Client: Which surface does this minibinder cover on its target, a LuxR family transcriptional regulator from Simiduia?

Target: MATAVACLGTSDFYSALVDALSATLPIDYPQVWQYTRDKPEPVVVFHRLNGARREQQVEEYVAGAFRQDPFYRLSRNGDLGTGLSHWRAAANSARSEYYDGQDVCDEVVFVAQVDEQTRLHLCLMRSRSGTHFSDAELDQLRACSPMVVQLLRQHATLVRKAKPSIEAGVRKAVGLFGESLLTARERDVLELMLGGYATRFAADKLGISTETLRRHRKNIYQKLDVSSQSEVFSLFINSLGCFDAAPNQDPLRGYFGHQGANKHL

Starting binder: DRLDERIDPAYVLFYLREMQKAHEEQREYLRRHHHHHHHDDDEEEQREQLRAFQEVLRRDHPSLLERLQEAERELAQ

The two are predicted to dock like this:
């Protein structure tokens, strides 16, 4: 927990919080989701998934499966309070179709009310090949629930208070866009491409030849899986939909996570 | 459309205005540096890029464009 407190407001916070919780009990699929009252679709802000698991639990979830999630439904209806909630697969005669298709036998959710519009769910899961959370493990999670909920709220508040003015926010989004996929020089080129600069002016500004700039642009197109400047603009506009939830991270990373566009996995 | 509802139209409006300012900056730079006959080609490229961005908004983000136009009217007041 000390490391999680030290990371409050930073991009390392969720990882540090999950690591602190995992230190004493196994967690298979830790995830953090943001839900906004006036918008139906959730946004993933943290996960460690890849491959088919990511496709099911993130991409398919956002595409429509979230509507079947009992915690989502209860949260939207006002029937899910802040704190810890628990679902278990075994012994329940009322089956949930949502869990039947997933490798989850037990789930604990910490619910934090960040503001009037926004909730965070920290989801801790056990796979069907593992064991249920024991009564001792549940008691431990229940005992730390007030602190976990407050850390989630404080982190979200710090991130929101650090939210820049419109100008600073746009400049930050442009500066972070593609950071997770591109080299530093390719990012310099991309930033000028987003600014609408002509090829020759951009090359002059970077102190390189137009042939070198065109080579960087070709590499950028390949890495972003686009074929035109219009498609770059489309990616940027769409990625802004994920930027508000994670304003210190590459918005394209959030967008690809949301849309399941990771063909390179 | 779903992600469009999360996008603050003021961000897109500010970004569009920054692209327009960049066009002015580039024209001044090219004039001061006495670039040869490439100036017309460079201006045409700039206009095409700005038009491409506006076309993406009009074709692919019509509800966002409507909200952006409302935000533009509010900022003008």
């Amino acid at each position: 927990m000390a490391t999680a407190v030290a990371c409050l407001g930073t991009s390392d916070f969720y990882s540090a919080l999950v690591d602190a919780l995992s230190a004493t009990l196994p967690i298979d699929y830790p995830q953090v989701w943001q839900y906004t009252r006036d918008k139906p679709e959730p946004v993933v802000v943290f996960h460690r998934l890849n491959g088919a698991r990511r496709e099911q639990q993130v991409e398919e979830y956002v595409a429509g499966a979230f509507r079947q999630d009992p915690f989502y439904r209860l949260s939207r209806n006002g029937d899910l309070g802040t704190g810890l909630s628990h679902w278990r697969a075994a012994a329940n005669s009322a089956r949930s179709e949502y869990y039947d298709g997933q490798d989850v036998c037990d789930e604990v959710v910490f619910v934090a009310q960040v503001d009037e519009q926004t909730r965070l769910h920290l989801c801790l899961m056990r796979s069907r090949s593992g064991t249920h959370f024991s009564d001792a493990e549940l008691d431990q999670l229940r005992a730390c629930s007030p602190m976990v909920v407050q850390l989630l709220r404080q982190h979200a508040t710090l991130v929101r208070k650090a939210k820049p003015s419109i100008e600073a926010g746009v400049r930050k989004a442009v500066g972070l866009f593609g950071e997770s996929l591109l080299t530093a020089r390719e990012r310099d080129v991309l930033e000028l491409m987003l600014g609408g600069y002509a090829t020759r002016f951009a090359a002059d500004k970077l102190g390189i030849s137009t042939e070198t700039l065109r080579r960087h642009r070709k590499n950028i197109y390949q890495k972003l899986d686009v074929s035109s400047q219009s498609e770059v603009f489309s990616l940027f506009i769409n990625s802004l939909g994920c930027f508000d939830a994670a304003p210190n991270q590459d918005p394209l990373r959030g967008y690809f996570g949301h849309q399941g566009a990771n063909k390179h996995l | 459309d779903r992600l469009d509802e999360r996008i603050d139209p003021a961000y897109v409006l500010f970004y569009l205005r920054e692209m327009q300012k960049a066009h002015e900056e580039q024209r001044e730079y090219l004039r001061r540096h006495h670039h040869h006959h490439h100036h017309d080609d460079d201006e045409e490229e700039q206009r095409e890029q700005l038009r491409a961005f506006q076309e993406v908004l009009r074709r692919d983000h019509p509800s966002l464009l409507e909200r952006l136009q409302e935000a533009e009217r509010e900022l003008a007041q």

Consultant: A mostly helical face, including hydrophobic target residues V170, F233 and I237, and exposed backbone from L194 to T199. Every structure and outcome here is a model's prediction, with no binding measurements behind it.

Client: The first round is E5A+Y11Q. Binder E5 hydrogen-bonds to target K39's backbone, and Y11 lies against target I166, G169, V170 and F243. What happens?

Consultant: It ranks about level, so the start remains the working design. A5 loses the bond and Q11 keeps only target V170, suggesting that neither original side chain is essential.

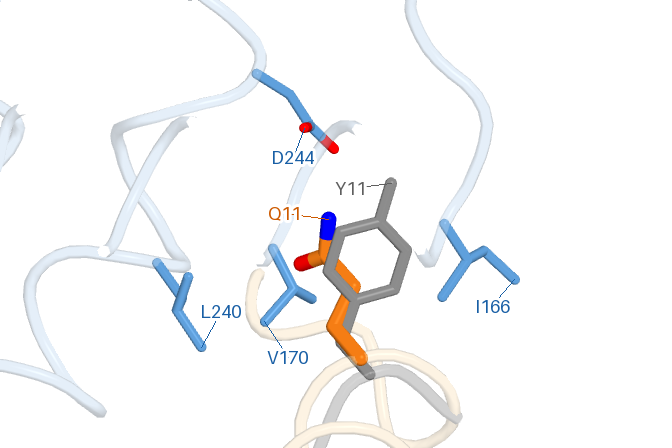
Y11Q near target I166, V170, L240 and D244, with the old binder overlaid on the new pose, old side chain gray, new orange and target residues blue. Only one of the repeated predictions is pictured each time, with dashes for its possible hydrogen bonds; the description keeps to bonds found in a majority of the models.

Client: And F53L+L64F? Binder F53 rests on target F233 and I237, while L64 grazes that same isoleucine.

Consultant: Computed binding goes down sharply. L53 retains both partners, and F64 finds no stable one. Leucine may fill the patch less well, or F64 may crowd the binder's helices.

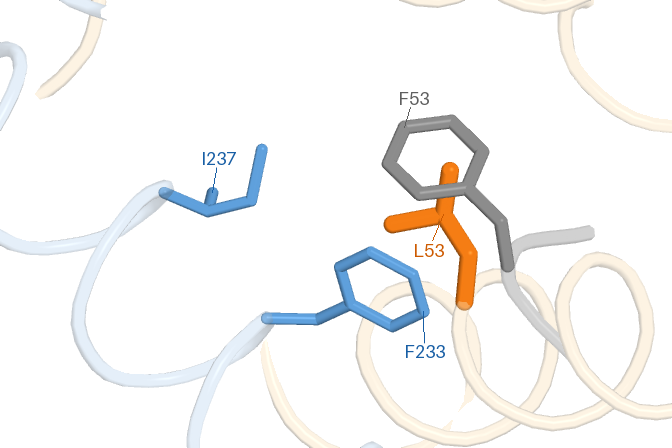
F53L beside target F233 and I237.

Client: What about Y15F+M19T? Binder Y15 sits among target V170, V174, L194 and F236, hydrogen-bonding to L194's backbone. M19 touches target F233.

Consultant: The pair is expected to reduce affinity. F15 keeps its neighbors but lacks the bonding hydroxyl, and T19 meets target G195 instead of F233. Either loss could matter.

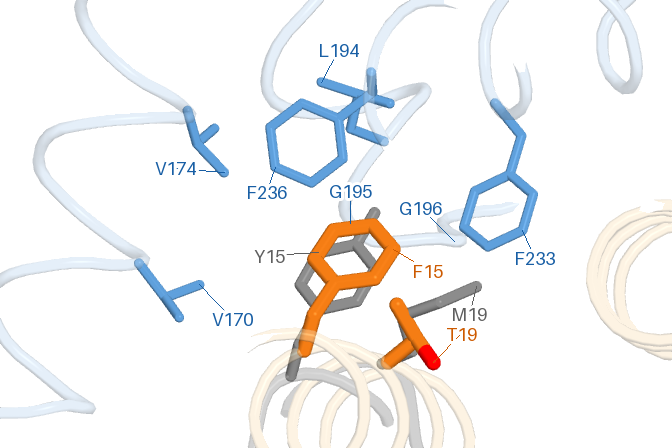
Y15F+M19T among target L194, G195, F233 and F236.

Client: I7M+A10L+Y15R+L57A also replaces that tyrosine. On the target, I237, L240 and G241 meet binder I7, I166 meets binder A10, and I237 meets binder L57. The result?

Consultant: It ranks far lower, and the binder cannot be placed reliably. Burying arginine's charge in the tyrosine's hydrophobic site is one plausible cause.

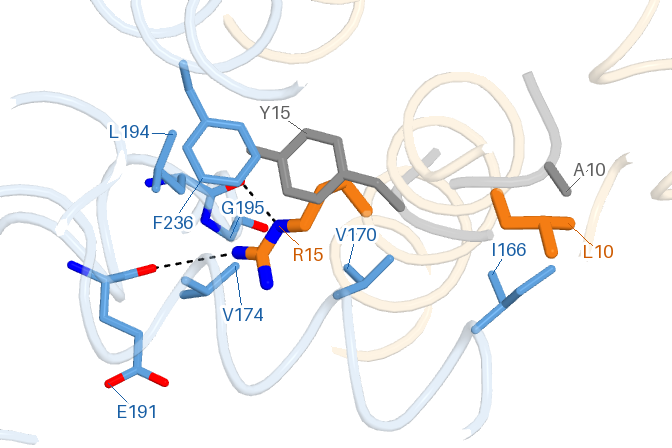
Y15R+A10L near target I166, V174, L194 and F236.

Client: Next is R6A+F14W+M19F+E45W. Binder R6 contacts target K39, E41, V43 and G241; F14 covers target I166, E167 and V170; M19 meets target F233; E45 touches target A198 and hydrogen-bonds to T199.

Consultant: A large reduction in affinity is expected. F19 adds target L194, G195 and G196, but A6 keeps only target G241, W14 loses target E167, and W45 drops the hydrogen bonds. Extra bulk probably cannot substitute for that polar anchor.

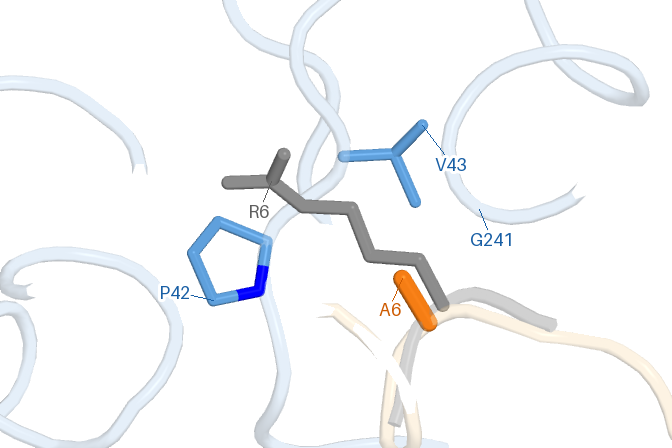
R6A with target P42, V43 and G241.

Client: How does R2N+R6T+I7L+D42N fare? Besides those R6 and I7 contacts, it affects R2's contact with target E41 and D42's salt bridge to target R200.

Consultant: Computed binding is essentially unchanged, so it is not adopted. The bridge disappears, T6 keeps target K39 and L7 keeps target L240. The bridge and the long arginine both look dispensable.

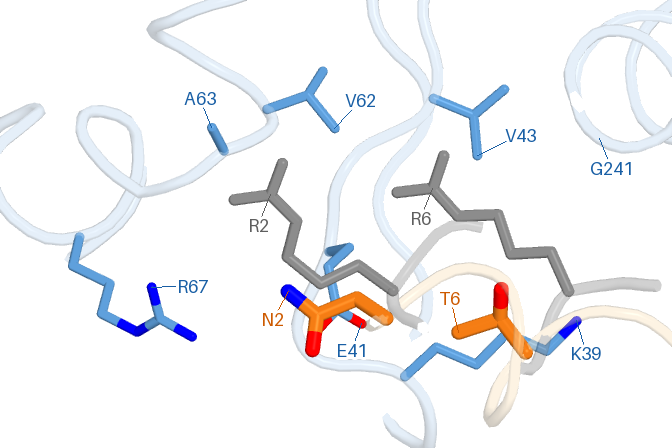
R6T+R2N near target K39, E41 and V43.

Client: And I7Y+F14E+Q26E+L30Y? Binder I7 and F14 cover largely hydrophobic patches, Q26 contacts target Y197, F201 and A198's backbone, and L30 skims target R200.

Consultant: This ranks much lower. The binder shifts, Y7 moves to target K163 and D244, and E14 sits close to target E167. Charge repulsion and lost hydrophobic contact may both contribute.

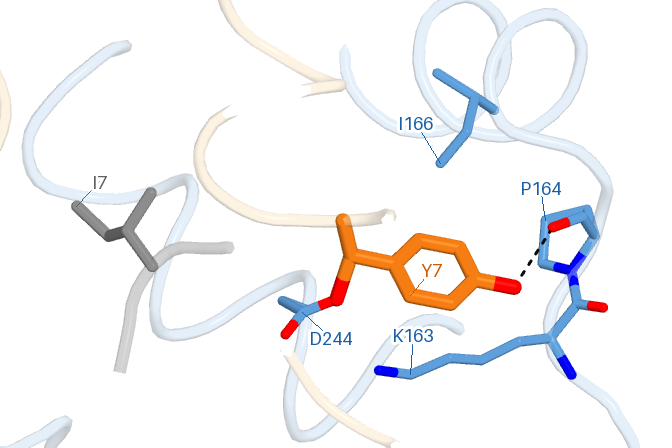
I7Y near target K163, I166 and D244.

Client: What of D4S+Y15N? Binder D4 only brushes target N238, whereas Y15 fills the site beside target L194.

Consultant: Computed binding goes down steeply, with no dependable placement. Asparagine is probably too small and polar for that site, although it is not tested alone.

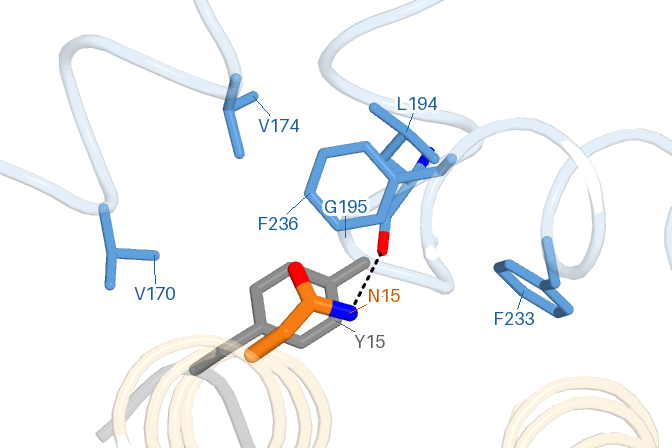
Y15N among target V170, V174, L194 and F236.

Client: D4I+Y11H changes the same aspartate, plus the binder ring lying against target I166 and F243. What follows?

Consultant: It ranks lower. I4 has no lasting partner, while H11 keeps target I166 and V170. Glutamine is tolerated there with less contact, so these contacts don't readily explain the drop.

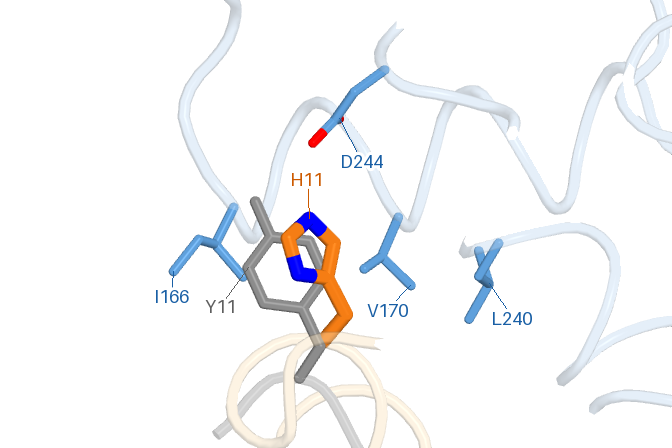
Y11H near target I166, V170, L240 and D244.

Client: And Y29I+H35Q? Binder Y29 touches target F201 and D204, and H35 touches target R200.

Consultant: The ranking hardly moves, and the start is still the working design. I29 retains target F201 while Q35 disengages, suggesting a tolerant edge.

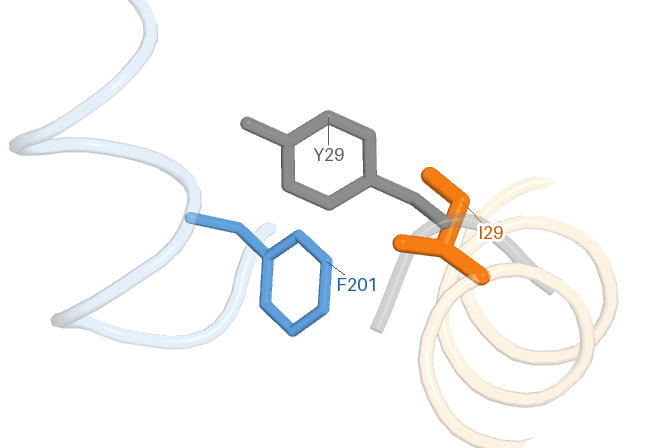
Y29I beside target F201.

Client: In E18I+E70R, binder E18 starts out grazing target R171, and E70 has no regular partner. What changes?

Consultant: The pair is expected to enhance affinity and enters the working design. The binder shifts, I18 leans on target R171, and R70 brushes target V45. Isoleucine may suit the hydrocarbon stem of R171, but neither replacement is isolated.

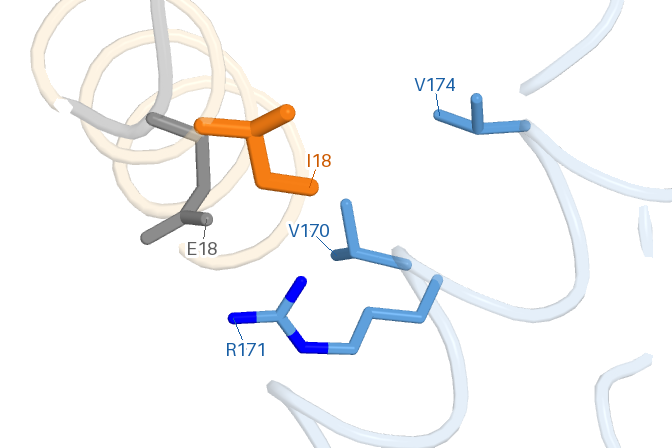
E18I near target V170, R171 and V174.

Client: From there, what does I7L+P9E+Q46E+R70E do? Binder I7 contacts target I237, L240 and G241; the others lightly touch target S11, G196 and V45, respectively.

Consultant: It ranks far below the working design. The binder moves, L7 meets target D244 instead, and E9 and E70 lack stable partners. The added negative charge may be unfavorable, since I7L is tolerated in an earlier round.

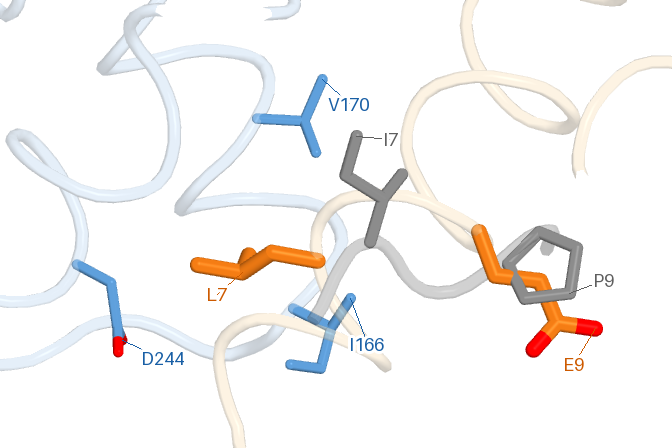
I7L+P9E near target I166, V170 and D244.

Client: What about R6L+F14A+Q49N+A52E? Binder R6 now bonds to target G241's backbone, F14 spans target K163, I166, E167 and V170, Q49 meets target G196, and A52 meets target F233.

Consultant: Computed binding goes down. In a shifted pose, N49 hydrogen-bonds to target G196 and Y197, and E52 to target S230, but A14 keeps only target V170. Losing the ring may outweigh those bonds.

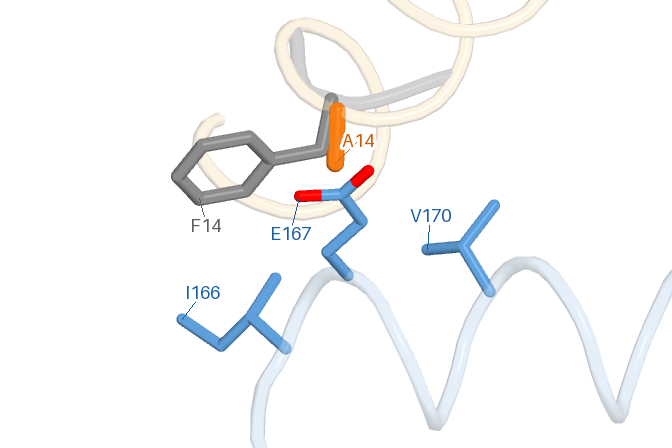
F14A beside target I166, E167 and V170.

Client: And R6L+F14A+Q26E+Q49N? It repeats three replacements and changes binder Q26, which bonds to target A198's backbone and touches F201.

Consultant: Reduced affinity is expected again. N49 bonds to target G196, but E26 loses its backbone bond and A14 scarcely reaches the target. The missing ring remains a plausible shared cause.

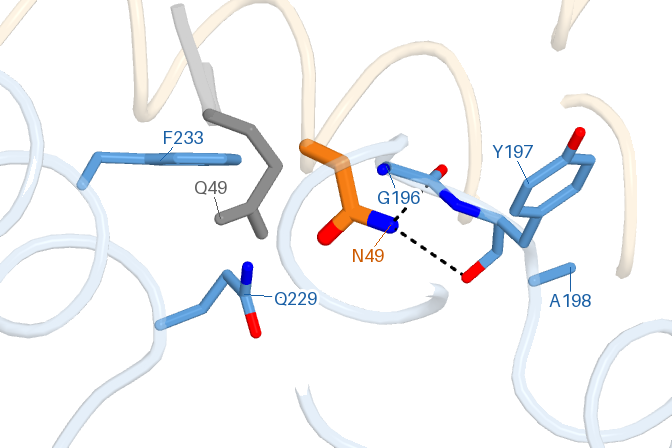
Q49N near target G196, Y197 and A198.

Client: How about E5D+A10H+Y11Q+Q49N? Binder E5 now lacks a stable partner, A10 touches target I166, Y11 spans target I166, G169, V170, L240 and F243, and Q49 meets target G196.

Consultant: This ranks higher and becomes the working design. D5 stays free and H10 keeps target I166. Q11 touches target V170 and hydrogen-bonds to D244, while N49 bonds to target G196's backbone. These bonds may help with binder F14 retained, though the credit cannot be divided.

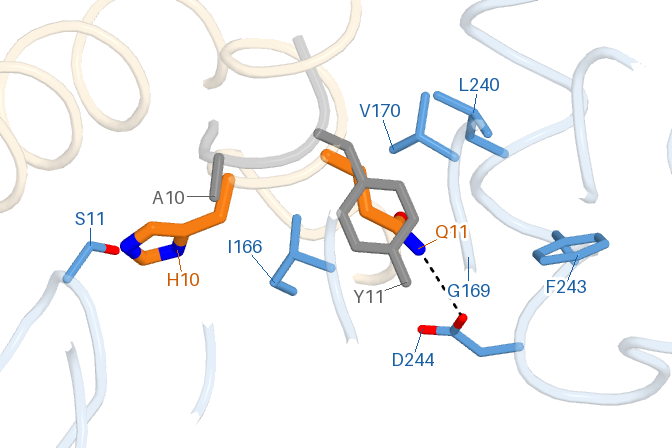
Y11Q+A10H near target I166, V170 and D244.

Client: Which design is best overall?

Consultant: That one, carrying E5D+A10H+Y11Q+E18I+Q49N+E70R. It ranks higher than the start, with a confidently predicted interface.

Final binder: DRLDDRIDPHQVLFYLRIMQKAHEEQREYLRRHHHHHHHDDDEEEQRENLRAFQEVLRRDHPSLLERLQRAERELAQ

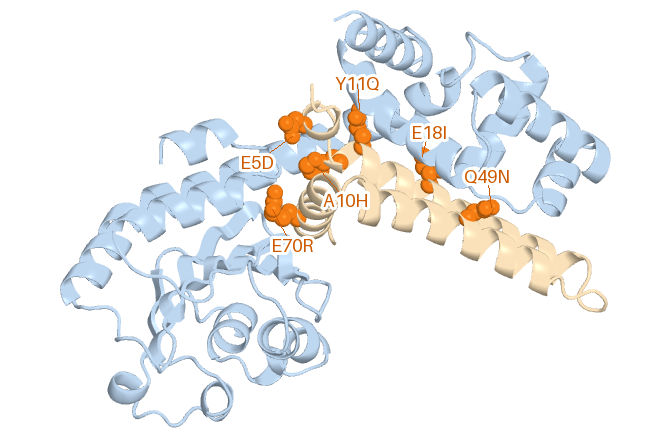
The final complex, with the target pale blue, the binder pale orange and side chains that differ from the start as orange spheres.

Client: So what does this target want from a binder?

Consultant: The predictions favor a hydrophobic center bordered by hydrogen bonds, though grouped replacements make each assignment an inference. They favor binder Y15, with its ring enclosed and a bond to target L194, aromatic F14 over target V170, and F53 against target F233 and I237, supported by nonpolar binder I7, M19 and L57.

Around these, they favor polar binder Q26, E45 and N49 bonding to the target backbone at A198, T199 and G196, and binder Q11 reaching target D244. Binder positions 29, 35 and 42 appear more forgiving. The changes to avoid are charged or small residues at binder 15, removing the rings at 14 or 53, and placing an acid at 14 beside target E167.